# Mutations in a minibinder designed against bacterial RecO

Target, the bacterial DNA repair protein RecO: MSWSSIKTEGIVLTVVPVREADRAYNILTPTHGKLEIIGRGAQKGLAKLASHLEPFAVVDVEIIRGQHSTTVISVDRQFTFKKISNELSTRLLAQSSLILLNRYTHELTDDQASYQDLVDWLSFLNVGRDFSATRSTFLLGAFLLKLMKRSGYDVELVNCLACRNEIAPSDFRWHAGKGGLVCSDCVSADKEEWFTARNIEDDVIKLLRFARDSRYEDLIRLALSGVHMESFANMVHDLVSFHLPGRYDRPFWEGILADVELEFQPESV

Starting binder: DYDEALERIPEKLRKMQRAIDRIRERLRRNRDSDYRYRQDLQIELWLAQQNFNFLLQKLRRRLNDDDDDFDDFDR

Computed backbone of the complex, before any changes:
Amino acid sequence: MSWSSIKTEGIVLTVVPVREADRAYNILTPTHGKLEIIGRGAQKGLAKLASHLEPFAVVDVEIIRGQHSTTVISVDRQFTFKKISNELSTRLLAQSSLILLNRYTHELTDDQASYQDLVDWLSFLNVGRDFSATRSTFLLGAFLLKLMKRSGYDVELVNCLACRNEIAPSDFRWHAGKGGLVCSDCVSADKEEWFTARNIEDDVIKLLRFARDSRYEDLIRLALSGVHMESFANMVHDLVSFHLPGRYDRPFWEGILADVELEFQPESV
Amino acid sequence: DYDEALERIPEKLRKMQRAIDRIRERLRRNRDSDYRYRQDLQIELWLAQQNFNFLLQKLRRRLNDDDDDFDDFDR
Repeated sequence: MSWSSIKTEGIVLTVVPVREADRAYNILTPTHGKLEIIGRGAQKGLAKLASHLEPFAVVDVEIIRGQHSTTVISVDRQFTFKKISNELSTRLLAQSSLILLNRYTHELTDDQASYQDLVDWLSFLNVGRDFSATRSTFLLGAFLLKLMKRSGYDVELVNCLACRNEIAPSDFRWHAGKGGLVCSDCVSADKEEWFTARNIEDDVIKLLRFARDSRYEDLIRLALSGVHMESFANMVHDLVSFHLPGRYDRPFWEGILADVELEFQPESV
Repeated sequence: DYDEALERIPEKLRKMQRAIDRIRERLRRNRDSDYRYRQDLQIELWLAQQNFNFLLQKLRRRLNDDDDDFDDFDR
């Protein structure tokens, strides 16, 4: 026998039709990271596999790994995040987060913790709230900051990257490529090293800290300033562009979120 | 507001159709691009098509005045 069998729970991240009758799925699992699996015949309307292998659900899957492909044998749905689709804004936010997570999974080193983070995120969304475009972008940015922290990339938002001292208010400089803050004294001491560091407002730093470190339920209570949100979104985008694999033709809040109702176009950094 | 939501669904459908058309064009222009980039576009296309159908079904239910819960889990 040249194949192996795996039984695991998982959450579908992406679905792609392949050939006339099949679908390819990316599934995040607590024990095997992300698995790419083929559902044969899943494009057929009455296929039981197709109806159970949809996003916004926890599934139990049995798969066979062959030499050239991994195929689904059986699927059973444990739980469905039904309320995510109650509002288009929440549905689009969830879809965007799963696409971004799918791009990032190779950076994840703790499968169980990463899986639980996804369950917690989808459970938060499963309240079914209607979010503004600004709020959706903030929550997606927070999701990305937390994901980066889980993978071991924790942006420095308190101490100077150079001298390691806590930076005084209004003295912050931002360096996306080096992943954090530097104080004005260290910039002055080595202008060649820090010439791309930029000014950043105290309130934007507070927003970044809050988004990274606070529970999602707390994030929805914060009043959001449009000007500070533009800076926040651009800074998260710069971090994503420097540190996440993949091709980032557009800011993380564009695409499905931007093309329907969630219009947000912050100025370029 | 239910009446305002119904008025906005046709606009959302038009925006989603334009998104579908843009993704299809990007796929045509990137026929020879790397596998992962093409796969990401195919994922976005599938989702945009699912969202179009979701909105279309929502519109049909509102016009028919049916109270149908189409987001149920099984089947």

The site on RecO spans strand residues L13 to P17, a helical face carrying L88, R91, Q95, I99 and R103, and a stretch from R250 to E261. The binder's first helix lies against the target around D259 and V260, while its second runs across the strand and the helical face. All structures and changes in binding described here are computed predictions, not measurements. Each design is compared with the parent sequence, meaning the best one so far.

## E to L at position 44

Binder E44, in the second helix, forms a salt bridge with target R250. With leucine there, the modelled interface is about as good as before. L44 rests against target F252 and I256, and the binder shifts. Nonpolar contact may compensate for the lost charge pair. The parent sequence stays.

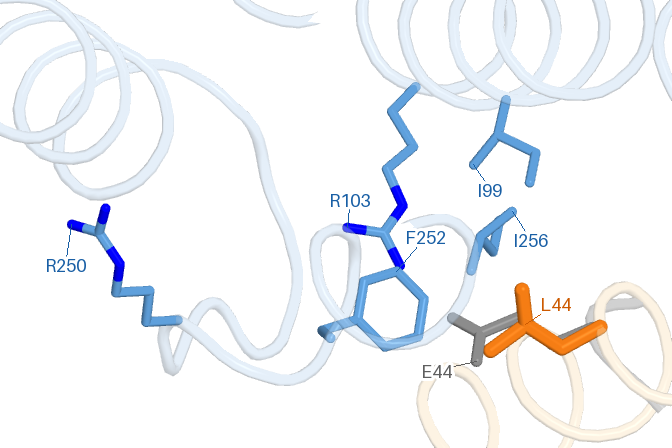
Position 44 changing from E (gray) to L (orange), with target I99, R103, R250, F252 and I256 in blue. Dashes in these pictures mark polar contacts in a single prediction; the text counts only contacts that most of the models share.

## R to K at position 36 and W to Y at position 46

In the second helix, binder R36 only grazes target H106, while W46 lies against target V15 and P17. The pair leaves the modelled interface essentially unchanged and is not kept. K36 finds no lasting partner, and Y46 covers the same residues as tryptophan, suggesting that either ring suits this nonpolar patch.

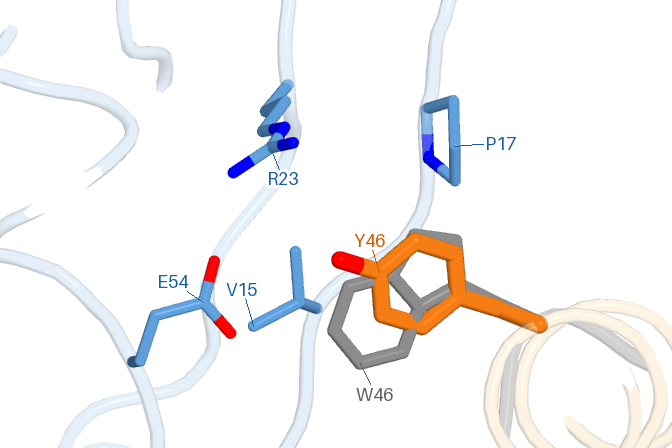
W to Y at position 46, beside target V15, P17, R23 and E54.

## F to L at position 73

Binder F73 sits in a loop near the C terminus, with no persistent target contact. The modelled interface holds level. L73 also stays clear of the target, which probably explains the indifference, and the parent sequence remains.

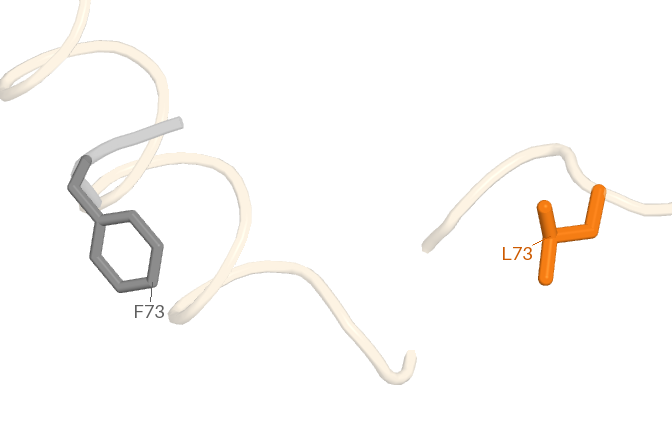
F to L at position 73, with the old binder overlaid on the new pose and no target residue near enough to draw.

## L to F at position 47

Binder L47, midway along the second helix, touches target Q95, I99 and I256. With phenylalanine, the modelled interface improves. F47 keeps Q95 and I99 but trades I256 for target P55. The binder shifts, bringing its W46 onto P55 and its N51 onto target L88. The broad, flat ring may fit this largely nonpolar surface better than a branched chain does. This design becomes the parent sequence.

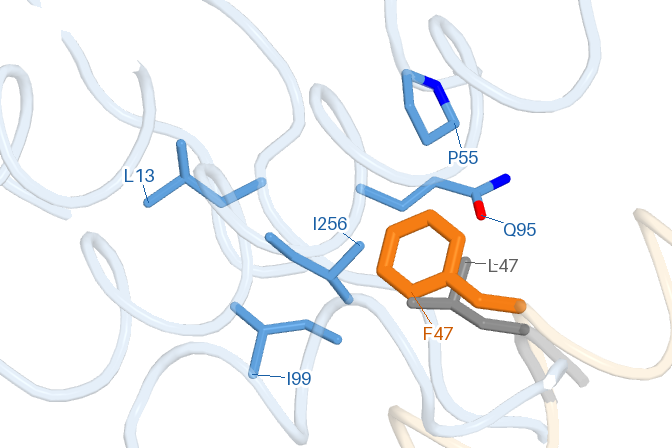
L to F at position 47, among target L13, P55, Q95, I99 and I256.

## Y to H at position 37

Binder Y37, early in the second helix, leans on target R247. Histidine makes no appreciable difference to the modelled interface and is not retained. H37 only brushes target D249, while binder Q50 gains a backbone hydrogen bond with target R91. The tyrosine contact appears dispensable.

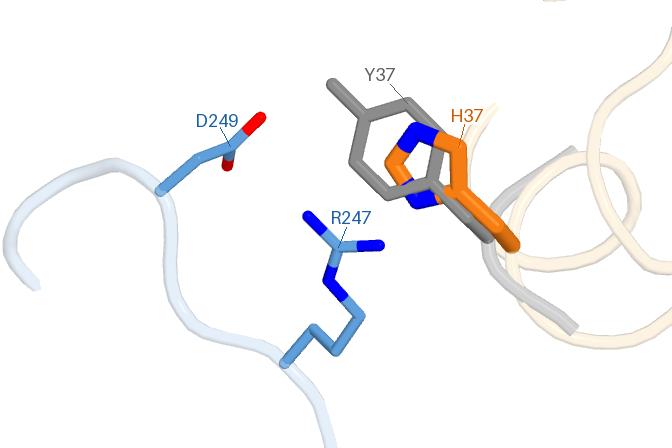
Y to H at position 37, near target R247 and D249.

## E to R at position 44 and L to K at position 55

Binder E44 pairs with target R250, and L55, farther along the second helix, touches target L88. The modelled interface deteriorates sharply, and the design is dropped. The binder cannot be placed reliably, so no new contacts can be assigned. Arginine could be repelled by R250, and lysine would put a charge against a nonpolar partner, but either mutation or both may be responsible.

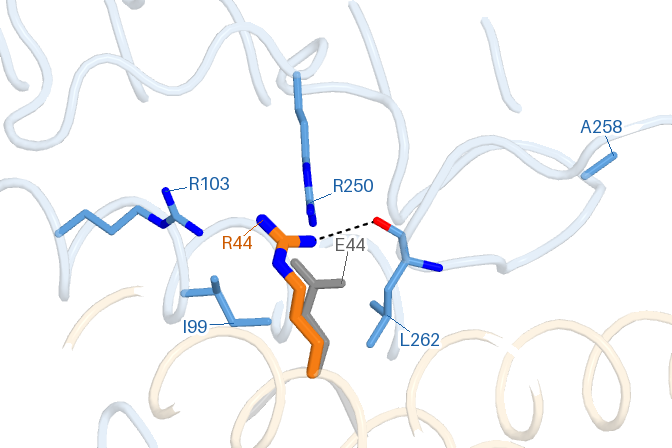
E to R at position 44, drawn with target I99, R103, R250, A258 and L262.

## M to Q at position 16 and A to Y at position 19

In the first helix, binder M16 contacts target V260 and A19 contacts target D259. The modelled interface comes out much the same. Y19 lies against target A258, which Q16 just reaches, and binder R26 gains a salt bridge with target E254. This helix seems able to exchange partners at little cost. Neither mutation is carried forward.

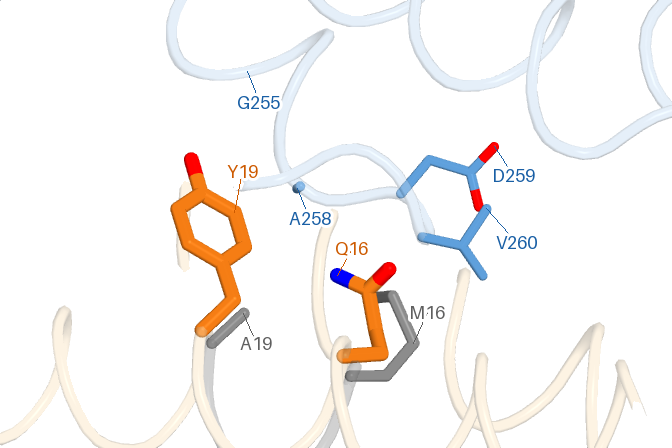
A to Y at position 19 and M to Q at position 16, beside target G255, A258, D259 and V260.

## M to F at position 16 and I to F at position 43

Binder M16 rests on target V260, while I43, in the second helix, meets target T14, V16 and I99. A large deterioration of the modelled interface follows, and the parent sequence stands. F16 contacts target L88 and L92, F43 contacts target L13, T14 and I99, and binder A19 leaves target D259. Both rings find nonpolar partners, so contacts alone do not explain the loss. Crowding by either rigid side chain is possible.

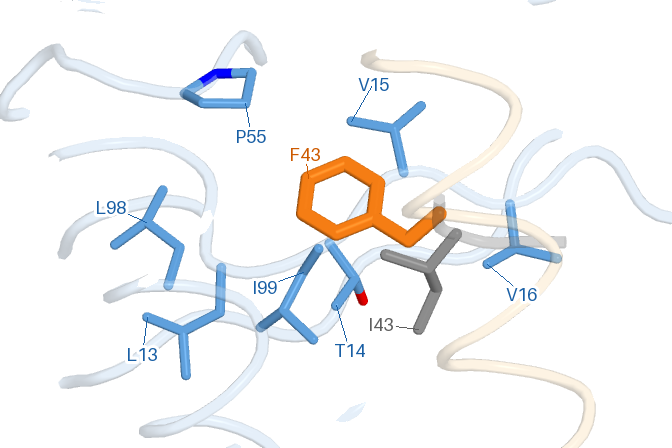
I to F at position 43, surrounded by target L13 to V16, P55, L98 and I99.

## F to M at positions 47 and 54

Binder F47 touches target P55, Q95 and I99, and F54, two turns later, touches target S85 and R91. The modelled interface neither improves nor deteriorates noticeably. M47 keeps Q95 and I99, M54 keeps R91, and binder W46 loses P55. Elsewhere, binder N30 gains a hydrogen bond to target R247. Flexible nonpolar chains can apparently stand in for the rings, perhaps helped by that gain. Both phenylalanines stay.

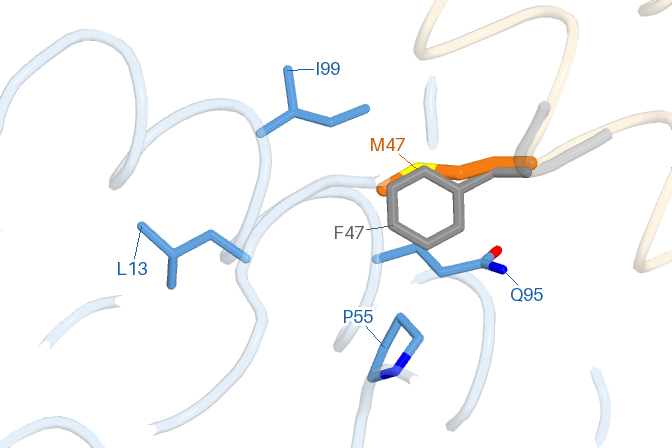
F to M at position 47, with target L13, P55, Q95 and I99.

## K to R at position 15

Binder K15, in the first helix, lightly touches target D259 and V260. Arginine leaves the modelled interface about level and is not adopted. R15 reaches target L262 and forms a salt bridge with target E263, while binder A19 loses D259. A charge pair at the edge of the site may be too exposed to add much.

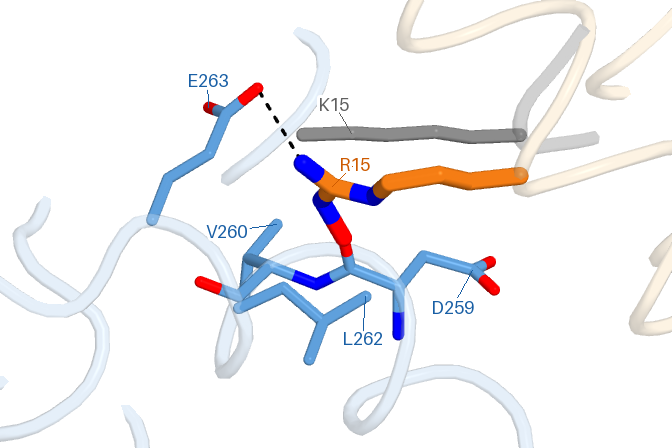
K to R at position 15, near target D259, V260, L262 and E263.

## D to E at position 40 and I to A at position 43

Binder D40 forms a salt bridge with target R103, and I43, a turn away, contacts target T14, V16 and I99. The modelled interface improves, making this the new parent sequence. E40 pairs with both R103 and target R250 and also lies against I99, while A43 keeps only T14. Binder E44 now touches I99, and binder Q39 hydrogen bonds to target N26. Glutamate's extra carbon plausibly supplies reach, and alanine may let the helix settle closer, but their contributions cannot be separated.

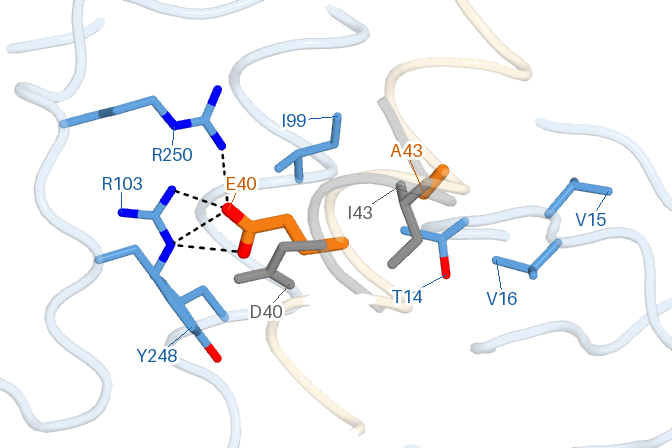
D to E at position 40 and I to A at position 43, with target T14 to V16, I99, R103, Y248 and R250.

## M to Q at position 16 and F to W at position 54

Binder M16 contacts target V260, and F54 now contacts target N86, L88 and R91. Little changes in the quality of the modelled interface, so the parent sequence stays. Q16 skims target L88 and L92, and W54 spreads over target S85, E87, L88 and R91. Binder L55 loses L88 and binder Q39 loses its bond to target N26, which may offset the wider coverage.

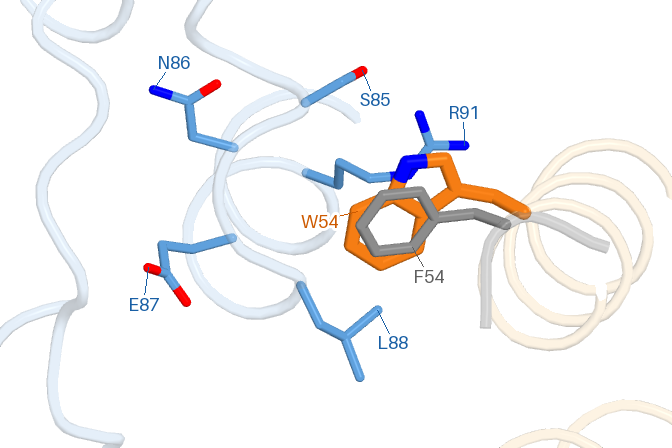
F to W at position 54, against target S85 to L88 and R91.

## F to W at position 54 and R to K at position 60

Binder F54 lies on target N86, L88 and R91, whereas R60, late in the second helix, has no regular partner. The modelled interface is comparable to that of the parent sequence, which is retained. K60 stays free, and W54 touches target E87, L88 and R91. Binder L55 and Q39 lose the same contacts as in the previous design, suggesting that tryptophan redistributes contact without adding value.

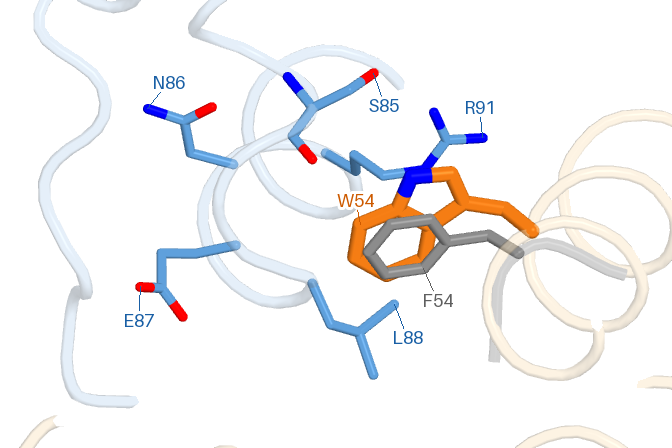
F to W at position 54, with target S85, N86, E87, L88 and R91.

## A to L at position 43 and A to V at position 48

In the second helix, binder A43 touches target T14 and A48 just reaches target I256. Here the modelled interface deteriorates, and the design is set aside. L43 adds target I99, while V48 remains marginal. Binder K12, W46 and F54 lose target L88, P55 and N86, respectively, although other contacts appear. Added bulk may disturb the helix's seating, and valine is also a poorer helix former than alanine. Neither mutation is tested alone.

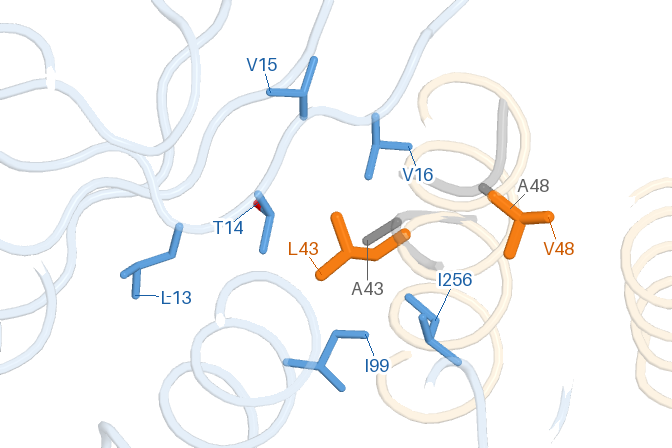
A to L at position 43 and A to V at position 48, with target L13 to V16, I99 and I256.

## Q to R at position 39

Binder Q39, in the second helix, hydrogen bonds to target N26 and E36. With arginine, the modelled interface is effectively unchanged. R39 lies on target V16 and forms a salt bridge with E36, apparently an even exchange for the hydrogen bonds. Glutamine is kept.

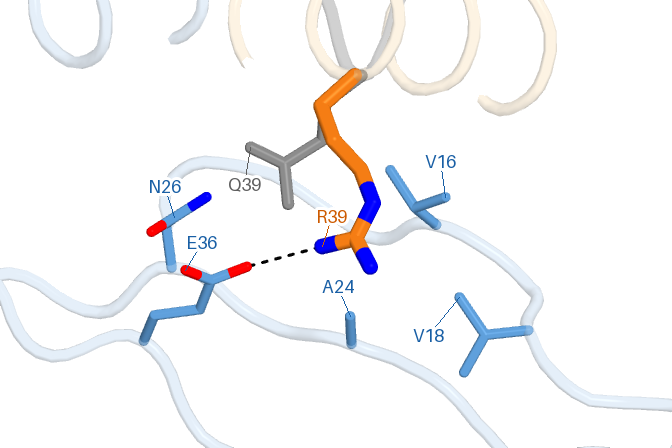
Q to R at position 39, near target V16, V18, A24, N26 and E36.

## M to Q at position 16

Binder M16 rests against target V260. Made alone, this mutation has no clear effect on the modelled interface and is not kept. Q16 has only glancing contact with target L88 and L92, so methionine's contact with V260 probably contributes little.

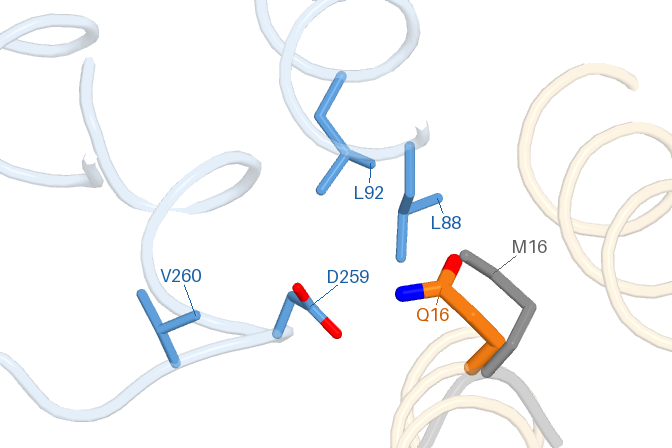
M to Q at position 16, with target L88, L92, D259 and V260.

## The final sequence and what RecO favors

The best design overall carries L to F at position 47, D to E at position 40 and I to A at position 43. Its modelled interface is confidently predicted and greatly improved over the start.

Final binder: DYDEALERIPEKLRKMQRAIDRIRERLRRNRDSDYRYRQELQAELWFAQQNFNFLLQKLRRRLNDDDDDFDDFDR

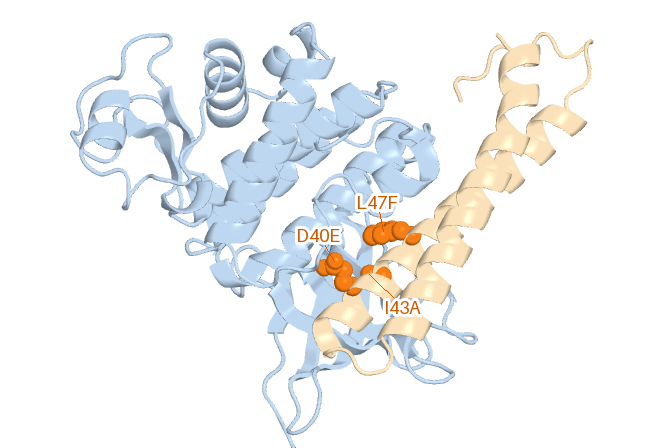
The final complex, with RecO pale blue, the binder pale orange and the mutated side chains as orange spheres.

The predictions favor an interface carried by the binder's second helix. Phenylalanine at position 47, against target P55, Q95 and I99, is the only mutation that helps in isolation, although methionine there is tolerated alongside methionine at 54. Glutamate at 40, reaching target R103 and R250, is favored together with alanine at 43, facing target T14.

Around this core, the models accept W or Y at binder position 46 over target V15 and P17, F, W or M at 54 near target R91, and Q or R at 39 beside target E36. Position 44 takes glutamate or, in the starting sequence, leucine. Binder N51 hydrogen bonds to target R91 and Q95 but is never varied. The first helix appears more permissive, accepting arginine at 15 and glutamine at 16.

The predictions disfavor added bulk at 43 combined with enlargement at 16 or 48, and positive charges introduced together at 44 and 55. These warnings rest on paired mutations, so no single residue can be blamed.